Engineer: The target is the Escherichia coli acid stress protein IbaG: MENNEIQSVLMNALSLQEVHVSGDGSHFQVIAVGELFDGMSRVKKQQTVYGPLMEYIADNRIHAVSIKAYTPAEWARDRKLNGF

The starting binder is a nanobody: ELQLVESGGGLVQAGGSLTVSCAASGFTVSGFLMGWSRQAPGKERELVAGILIDGDTNYADTVKGRFTISRDNAKNTLYLQMNSLKPEDTAMYYCARWVLRGGVVRSADGYWGQGTQVTVSG

Co-folded model of the target and the binder:
Amino acid sequence: MENNEIQSVLMNALSLQEVHVSGDGSHFQVIAVGELFDGMSRVKKQQTVYGPLMEYIADNRIHAVSIKAYTPAEWARDRKLNGF
Amino acid sequence: ELQLVESGGGLVQAGGSLTVSCAASGFTVSGFLMGWSRQAPGKERELVAGILIDGDTNYADTVKGRFTISRDNAKNTLYLQMNSLKPEDTAMYYCARWVLRGGVVRSADGYWGQGTQVTVSG
Repeated sequence: MENNEIQSVLMNALSLQEVHVSGDGSHFQVIAVGELFDGMSRVKKQQTVYGPLMEYIADNRIHAVSIKAYTPAEWARDRKLNGF
Repeated sequence: ELQLVESGGGLVQAGGSLTVSCAASGFTVSGFLMGWSRQAPGKERELVAGILIDGDTNYADTVKGRFTISRDNAKNTLYLQMNSLKPEDTAMYYCARWVLRGGVVRSADGYWGQGTQVTVSG
């Protein structure tokens, strides 16, 4: 599965401001930035992003995926730590 | 010992309804990502419904509006209510569990039951 395909799935399923995907075609890291995460716990943010991805995890198109989820305010603070 | 035991499959007429169940042991269903997948002969296994730890659900487009995933935490059991069944819904239906650990989900950590057969005749 390609990085831009994951980005498109998430942008189409969720109201996100930014999605950054890195990976080798089977193991992926996702950074999701969206106002919808405001007030959510870390685990709730992660689950919100995993929802649209469960299909691909279940059929082995994604072998492993990690999620970092931020509000835009959190992302503004942390983006340099993630190489942005 | 972890176990997922599916039941409730059978033969049903097109347009009919059926509920399949997945009894879990060795873990609590509400603590994990859970789902139902199906595999028809000669096809790849596909997720039809998922339920997140907080209870939010998701569905494949092919079953939206017809299938409902749910869980009963007191019975530690996952359900799939299937309505308006079509011949193309004929498949082996598998219950599955995935672990969210440290912000990561791995497909290889998926645990699957043995399946229950659903056959829809036209």

How does it sit, numbering each chain sequentially?

Analyst: Its CDR3 runs along a target strand, with binder Gly103, Val105 and Ser107 pairing backbones with target Ile67, Val65 and His63. Binder Leu47 and Trp98 cover the target's helical Met54 and Ala58. In CDR2, Leu52 and Ile53 meet target Gln47, while Asp54 and Asp56 form salt bridges with target Lys44. These structures, like every gain, loss or neutral effect, are computed rather than measured.

Engineer: Taking that design as the parent, can Val104Met+Arg106His be regarded as beneficial?

Analyst: No, it is predicted to be detrimental. Binder Met104 still rests on target Ser66 and adds a backbone hydrogen bond to target Tyr50, while the histidine settles against target Ala64. These contacts don't explain the loss.

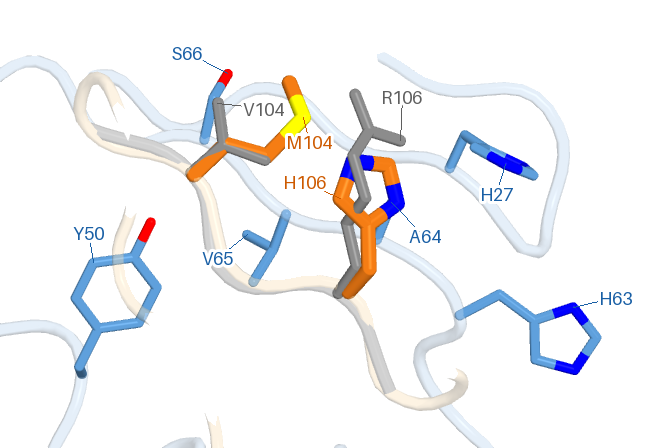
Val104Met+Arg106His near target Tyr50, Ala64 and Ser66, with old side chains gray, new ones orange and target residues blue. These views use one predicted model apiece and draw its polar contacts as dashes; some don't hold up in repeat predictions, and the text doesn't count them.

Engineer: Is Asp54Phe+Trp98Gly expected to keep, gain or lose binding?

Analyst: It is expected to lose binding. The phenylalanine trades a salt bridge for packing against target Val43 and Lys44, while glycine gives up the tryptophan's cover of target Met54 and Ala58. Losing that large ring may be costly, but this variant cannot separate the edits.

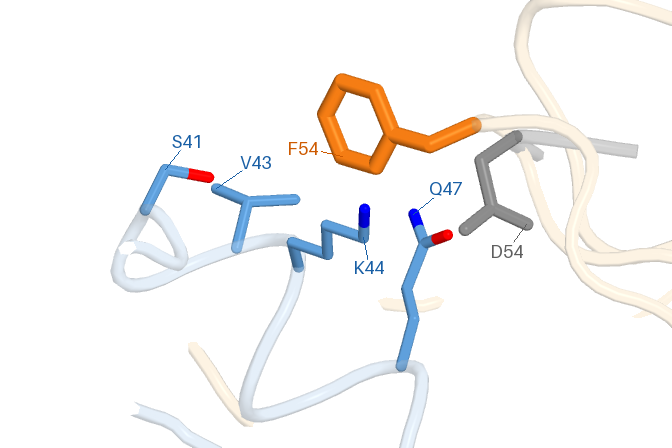
Asp54Phe beside target Val43, Lys44 and Gln47.

Engineer: Claim: Leu33Thr+Val105Lys binds better than the parent. Agree or disagree?

Analyst: Disagree; it is predicted to bind far worse. No reliable pose emerges. Binder Leu33 only grazes the target in the parent, but Val105 nestles against target Tyr50 and Ile57, a hydrophobic site that probably suits a charge poorly.

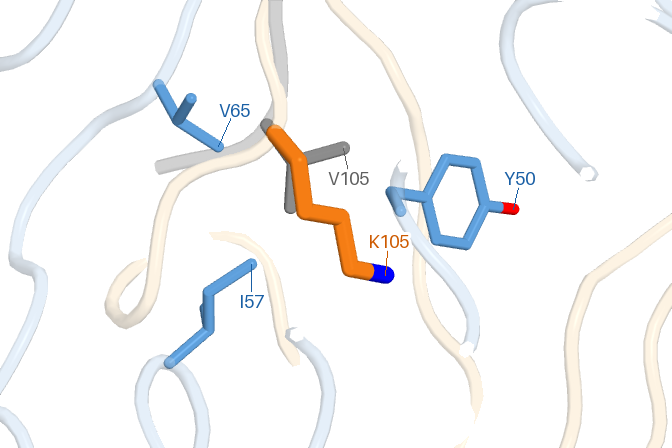
Val105Lys with target Tyr50, Ile57 and Val65.

Engineer: Does Asp54Asn+Val105Asn retain less affinity than the parent?

Analyst: Yes, far less is predicted, and its placement is uncertain. One edit removes a charge facing target Lys44, and the other makes binder position 105 polar again, which hints that this position needs a hydrophobic side chain.

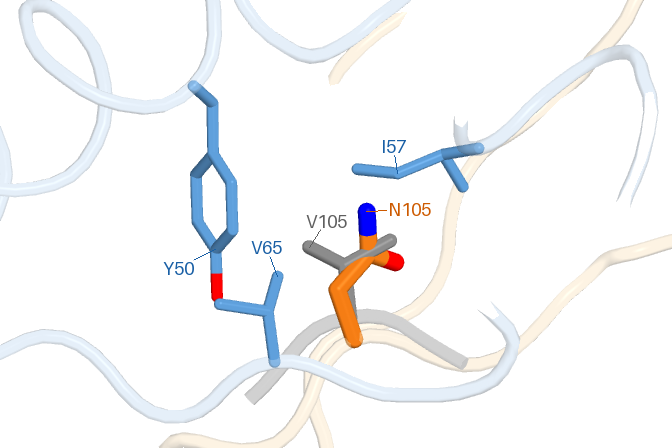
Val105Asn with target Tyr50, Ile57 and Val65.

Engineer: True or false: Leu52Phe+Asp54Gly makes the binder weaker.

Analyst: True, as modelled. Binder Phe52 keeps leucine's contacts with target Gln47 and Gly51 and reaches Met54 too. Glycine, however, loses the bridge to target Lys44 and the hydrogen bond to Gln47, which may outweigh the extra packing.

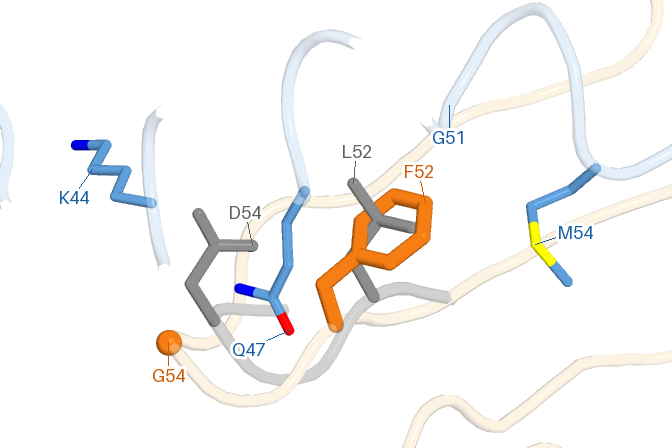
Leu52Phe+Asp54Gly among target Lys44, Gln47, Gly51 and Met54.

Engineer: Is Val105Ile+Ala108His beneficial for engaging the target?

Analyst: No, the prediction is unfavorable. Isoleucine preserves valine's packing and strand pairing but lacks its backbone hydrogen bond to target Tyr50. Binder residue 108 just brushes target His63 either way, so the cause is unclear.

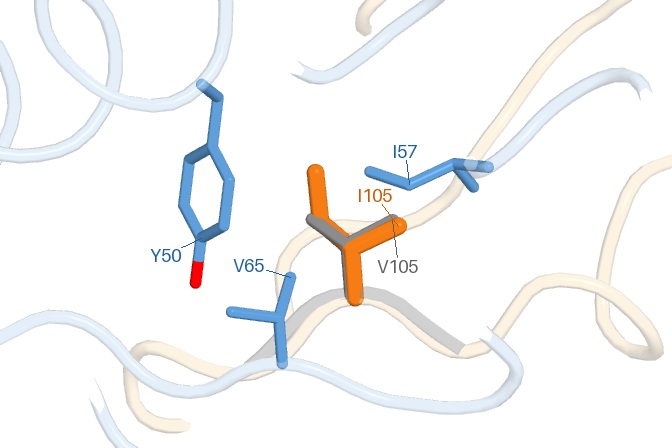
Val105Ile against target Tyr50, Ile57 and Val65.

Engineer: Should Trp98Glu+Ala108Thr keep, gain or lose binding?

Analyst: It is expected to lose a great deal, and it has no dependable pose. Glutamate puts a charge where tryptophan covers the target's nonpolar Met54 and Ala58. That is a plausible cause, though the threonine may contribute.

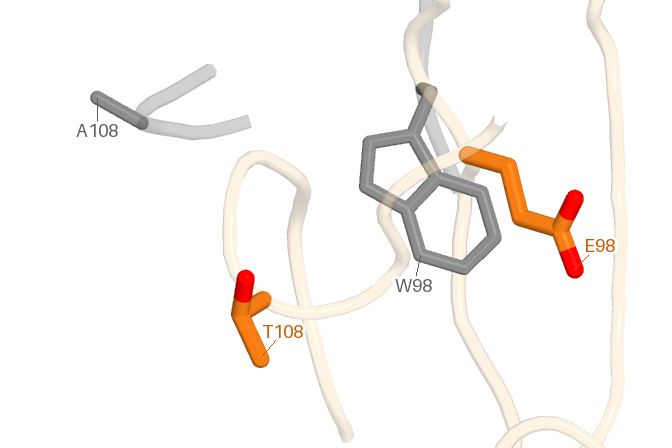
Trp98Glu+Ala108Thr, with the old binder laid onto the new pose.

Engineer: Claim: Val105Ile alone beats the parent. Agree?

Analyst: Disagree; predicted binding is about equal. Isoleucine still lies against target Tyr50 and Ile57 and pairs with Val65, and the missing hydrogen bond seems dispensable. That points to Ala108His as the liability in the earlier pair. The parent keeps valine.

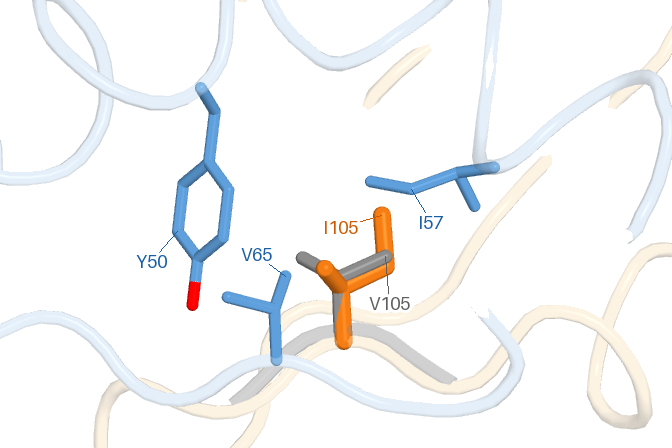
Val105Ile beside target Tyr50, Ile57 and Val65.

Engineer: Does Gly31Asp+Val105Ile hold less affinity than the parent?

Analyst: No, computed affinity is about the same. Binder position 31, in CDR1, has no lasting target contact as glycine or aspartate, and the isoleucine behaves as before. Neither edit is kept.

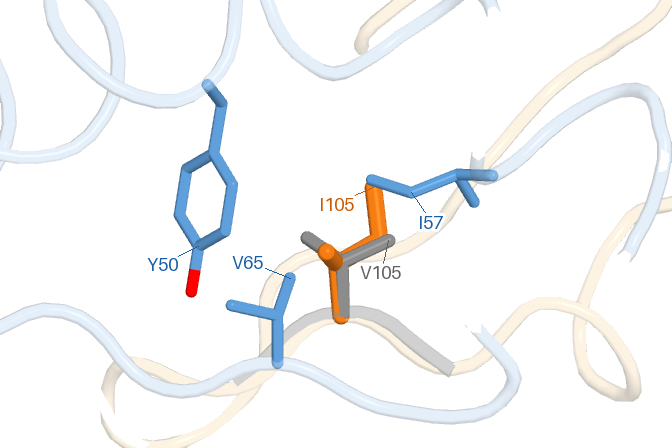
Val105Ile facing target Tyr50, Ile57 and Val65.

Engineer: True or false: Ile53Gln+Ser107Tyr weakens binding.

Analyst: True, according to the prediction. The glutamine still engages target Gln47. Tyrosine keeps the backbone pairing with target His63, but loses serine's other hydrogen bonds, to target Asn60 and the His63 backbone. A small hydroxyl side chain probably fits this loop better.

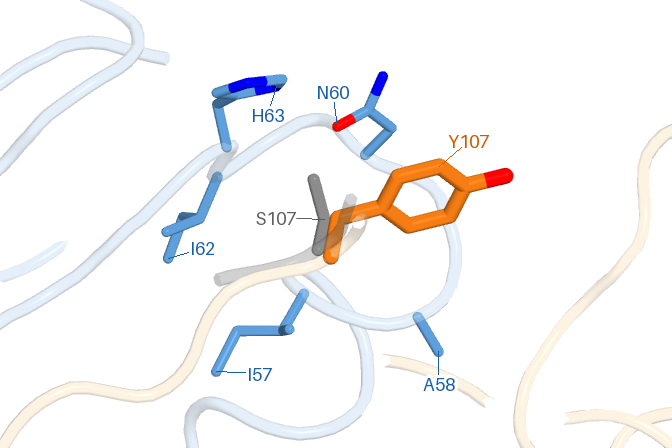
Ser107Tyr near target Ala58, Asn60 and His63.

Engineer: Can Ile53Thr+Asn58Arg be counted as beneficial?

Analyst: Yes, it is predicted to help, and it becomes the parent. Threonine keeps the packing and backbone hydrogen bond to target Gln47, and its hydroxyl allows a further bond there. Arginine reaches farther than asparagine, lying across target Gly51 and Pro52 and bonding to the Gly51 backbone. Either edit could be responsible.

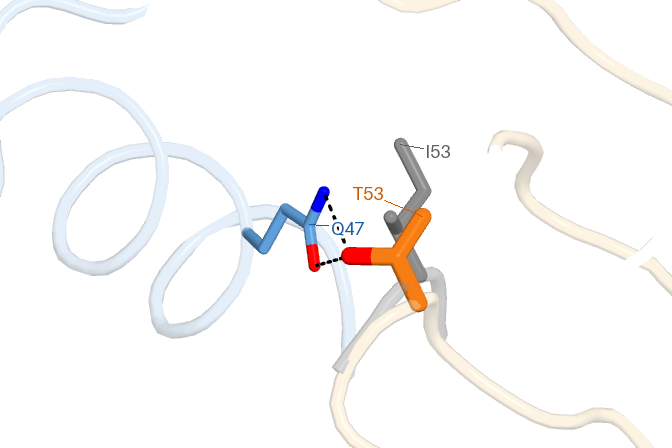
Ile53Thr beside target Gln47.

Engineer: From this parent, would Arg58Gly+Gly103Trp keep, gain or lose binding?

Analyst: A large loss is predicted, with no trustworthy pose. The arginine side chain is gone, and tryptophan may crowd the spot where binder Gly103 pairs with the backbone of target Ile67.

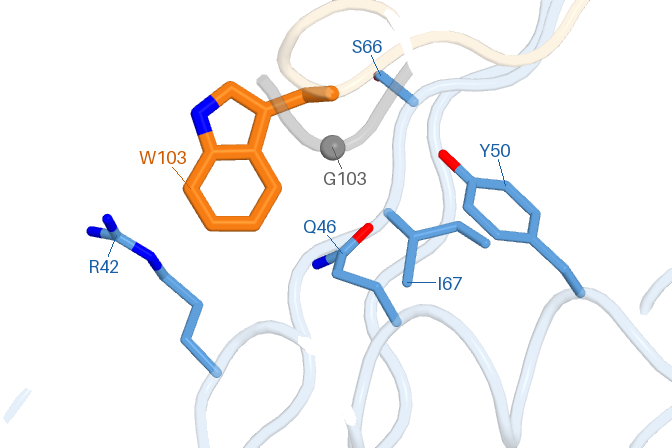
Gly103Trp with target Gln46, Tyr50, Ser66 and Ile67.

Engineer: Claim: Thr53His makes a better binder. Agree or disagree?

Analyst: Disagree; it is modelled as about equal, so threonine stays. Histidine loses the backbone hydrogen bond to target Gln47, but its side chain still touches and bonds to that residue, apparently serving as well.

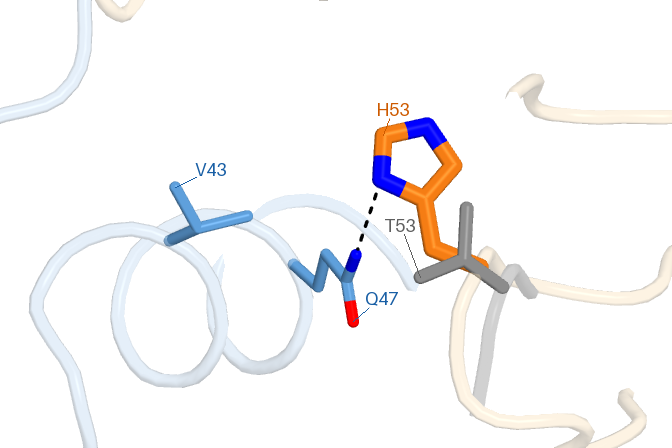
Thr53His near target Val43 and Gln47.

Engineer: Does Asp56Ser retain less affinity than the parent?

Analyst: Yes, less is predicted. Neither the serine nor this parent's Asp56 contacts the target steadily, so the effect looks indirect. Binder Thr53 loses a hydrogen bond to target Gln47, and removing the negative charge may lessen attraction to target Lys44.

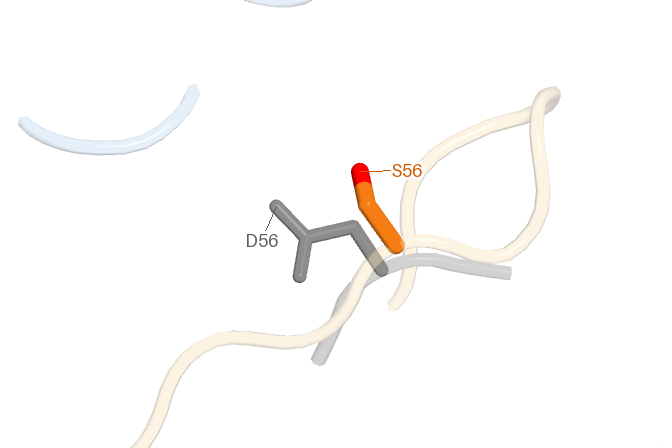
Asp56Ser on the binder.

Engineer: True or false: Asp54Phe alone makes the binder weaker.

Analyst: False; predicted binding is stronger, and the edit joins the parent. The ring replaces the salt bridge with packing against target Val43, Lys44 and Gln47. Valine and the hydrocarbon stems of lysine and glutamine seem to offer a good nonpolar surface. This also implicates Trp98Gly in the earlier loss when the two came together.

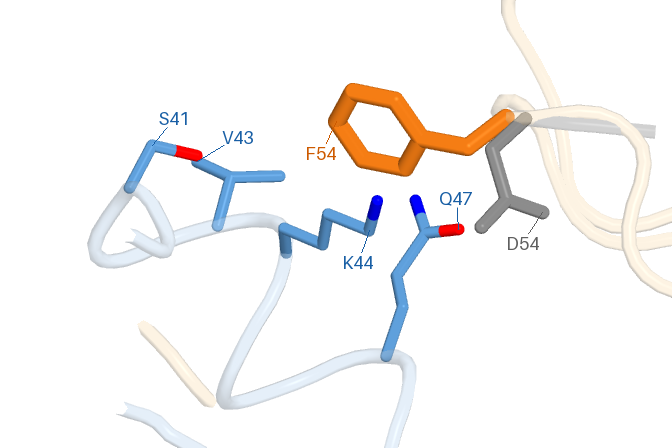
Asp54Phe against target Val43, Lys44 and Gln47.

Engineer: Can Leu52Phe+Phe54Gly be regarded as beneficial?

Analyst: No, it is predicted to be strongly detrimental. Binder Phe52 adds contact with target Gly51 and Met54, but glycine abandons target Val43 and Lys44, and binder Thr53 loosens its hold on target Gln47. Again, bulk at binder position 52 apparently cannot make up for an empty position 54.

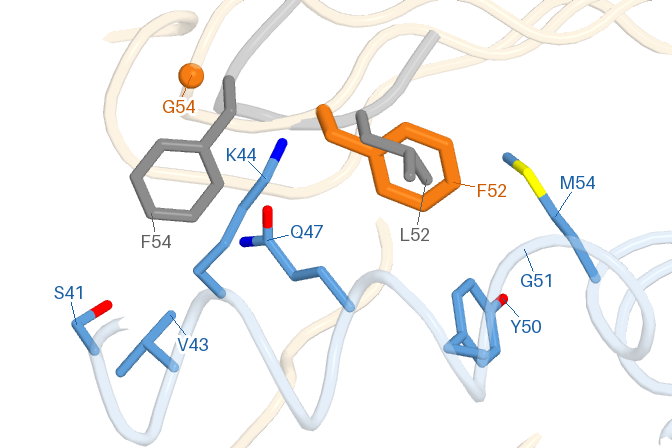
Leu52Phe+Phe54Gly among target Val43, Lys44, Gln47, Tyr50 and Met54.

Engineer: Is Leu33Ile+Leu100Met expected to keep, gain or lose binding?

Analyst: It is expected to gain, and both edits carry forward. Isoleucine keeps target Gln47 and Tyr50 and adds Met54. Where the parent's Leu100 only skims the target, flexible methionine lies against its Gln46, Gln47 and Tyr50. Fuller packing along the helix probably helps, though neither edit is isolated.

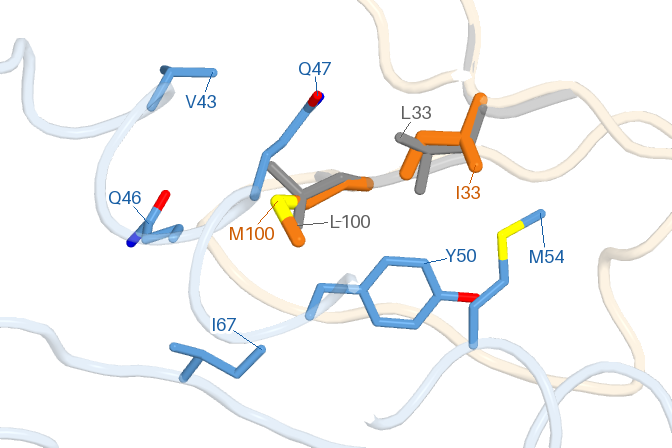
Leu33Ile+Leu100Met around target Gln46, Gln47, Tyr50 and Met54.

Engineer: Claim: Arg58Ile improves on this parent. Agree or disagree?

Analyst: Disagree; computed binding is about equal, and arginine stays. Isoleucine still touches target Gly51 but loses the hydrogen bond there and the contact with Pro52, while binder Asp56 regains its bridge to target Lys44. Arginine's extra contacts therefore seem inessential.

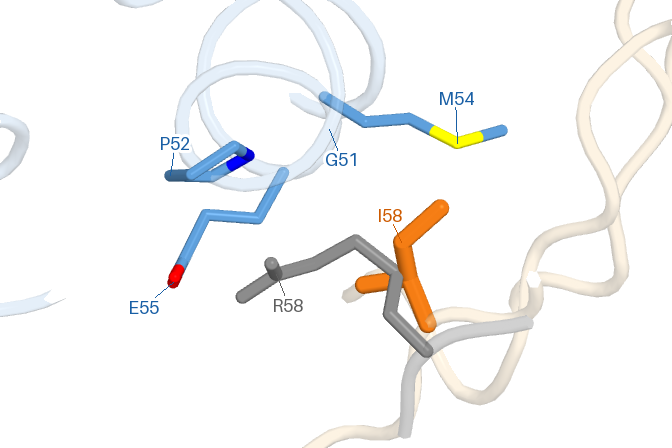
Arg58Ile near target Gly51 and Pro52.

Engineer: Does Arg58Tyr+Trp98Arg retain less affinity than the parent?

Analyst: Probably, though the prediction leaves some doubt. Tyrosine covers target Gly51, Pro52 and Met54 without arginine's hydrogen bond. Binder Arg98 keeps contact with target Ile57 but loses Met54 and Ala58, consistent with that patch preferring tryptophan. The parent stands.

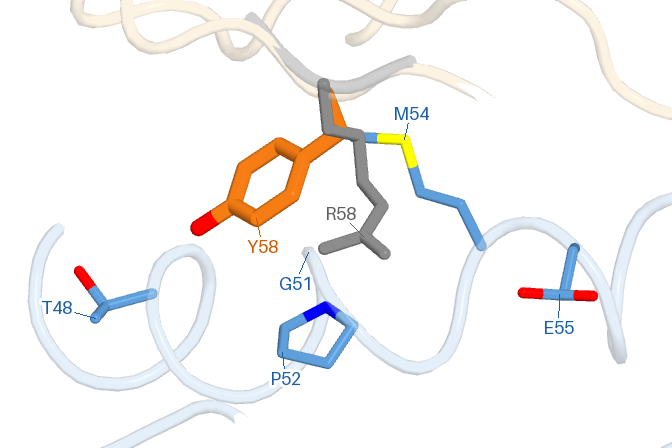
Arg58Tyr beside target Gly51, Pro52 and Met54.

Engineer: Which design comes out best overall?

Analyst: The one carrying Leu33Ile+Ile53Thr+Asp54Phe+Asn58Arg+Leu100Met, which has a confidently modelled interface and is predicted to bind far better than the start: ELQLVESGGGLVQAGGSLTVSCAASGFTVSGFIMGWSRQAPGKERELVAGILTFGDTRYADTVKGRFTISRDNAKNTLYLQMNSLKPEDTAMYYCARWVMRGGVVRSADGYWGQGTQVTVSG

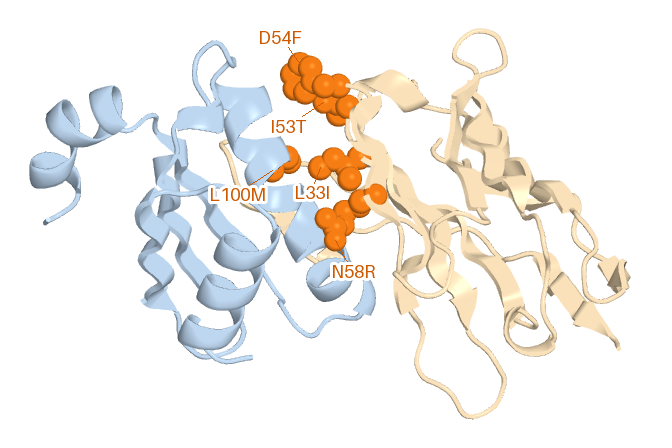
The final complex, with the target pale blue, the binder pale orange and the side chains that differ from the start as orange spheres.

Engineer: So what does this target want from a binder?

Analyst: The predictions favor a CDR3 paired with the target's backbone from His63 to Ile67. That arrangement uses glycine at binder position 103, a branched hydrophobic valine or isoleucine at 105, and a small hydrogen-bonding serine at 107.

Over the target's helices, they favor broad nonpolar cover. Binder Phe54, against target Val43, Lys44 and Gln47, is the one gain traced to a single edit. Binder Ile33 and Met100 together pack around target Gln47 and Tyr50, while binder Leu47 and Trp98 cover target Met54 and Ala58. Elsewhere in the binder, position 53 takes threonine or histidine bonding to target Gln47, 58 accepts arginine or isoleucine, and 56 does better as aspartate than serine.

They argue against polar or charged residues at binder position 105, glycine at 54, replacing Trp98, and bulk at 103, 107 or 108, although those warnings all come from paired edits.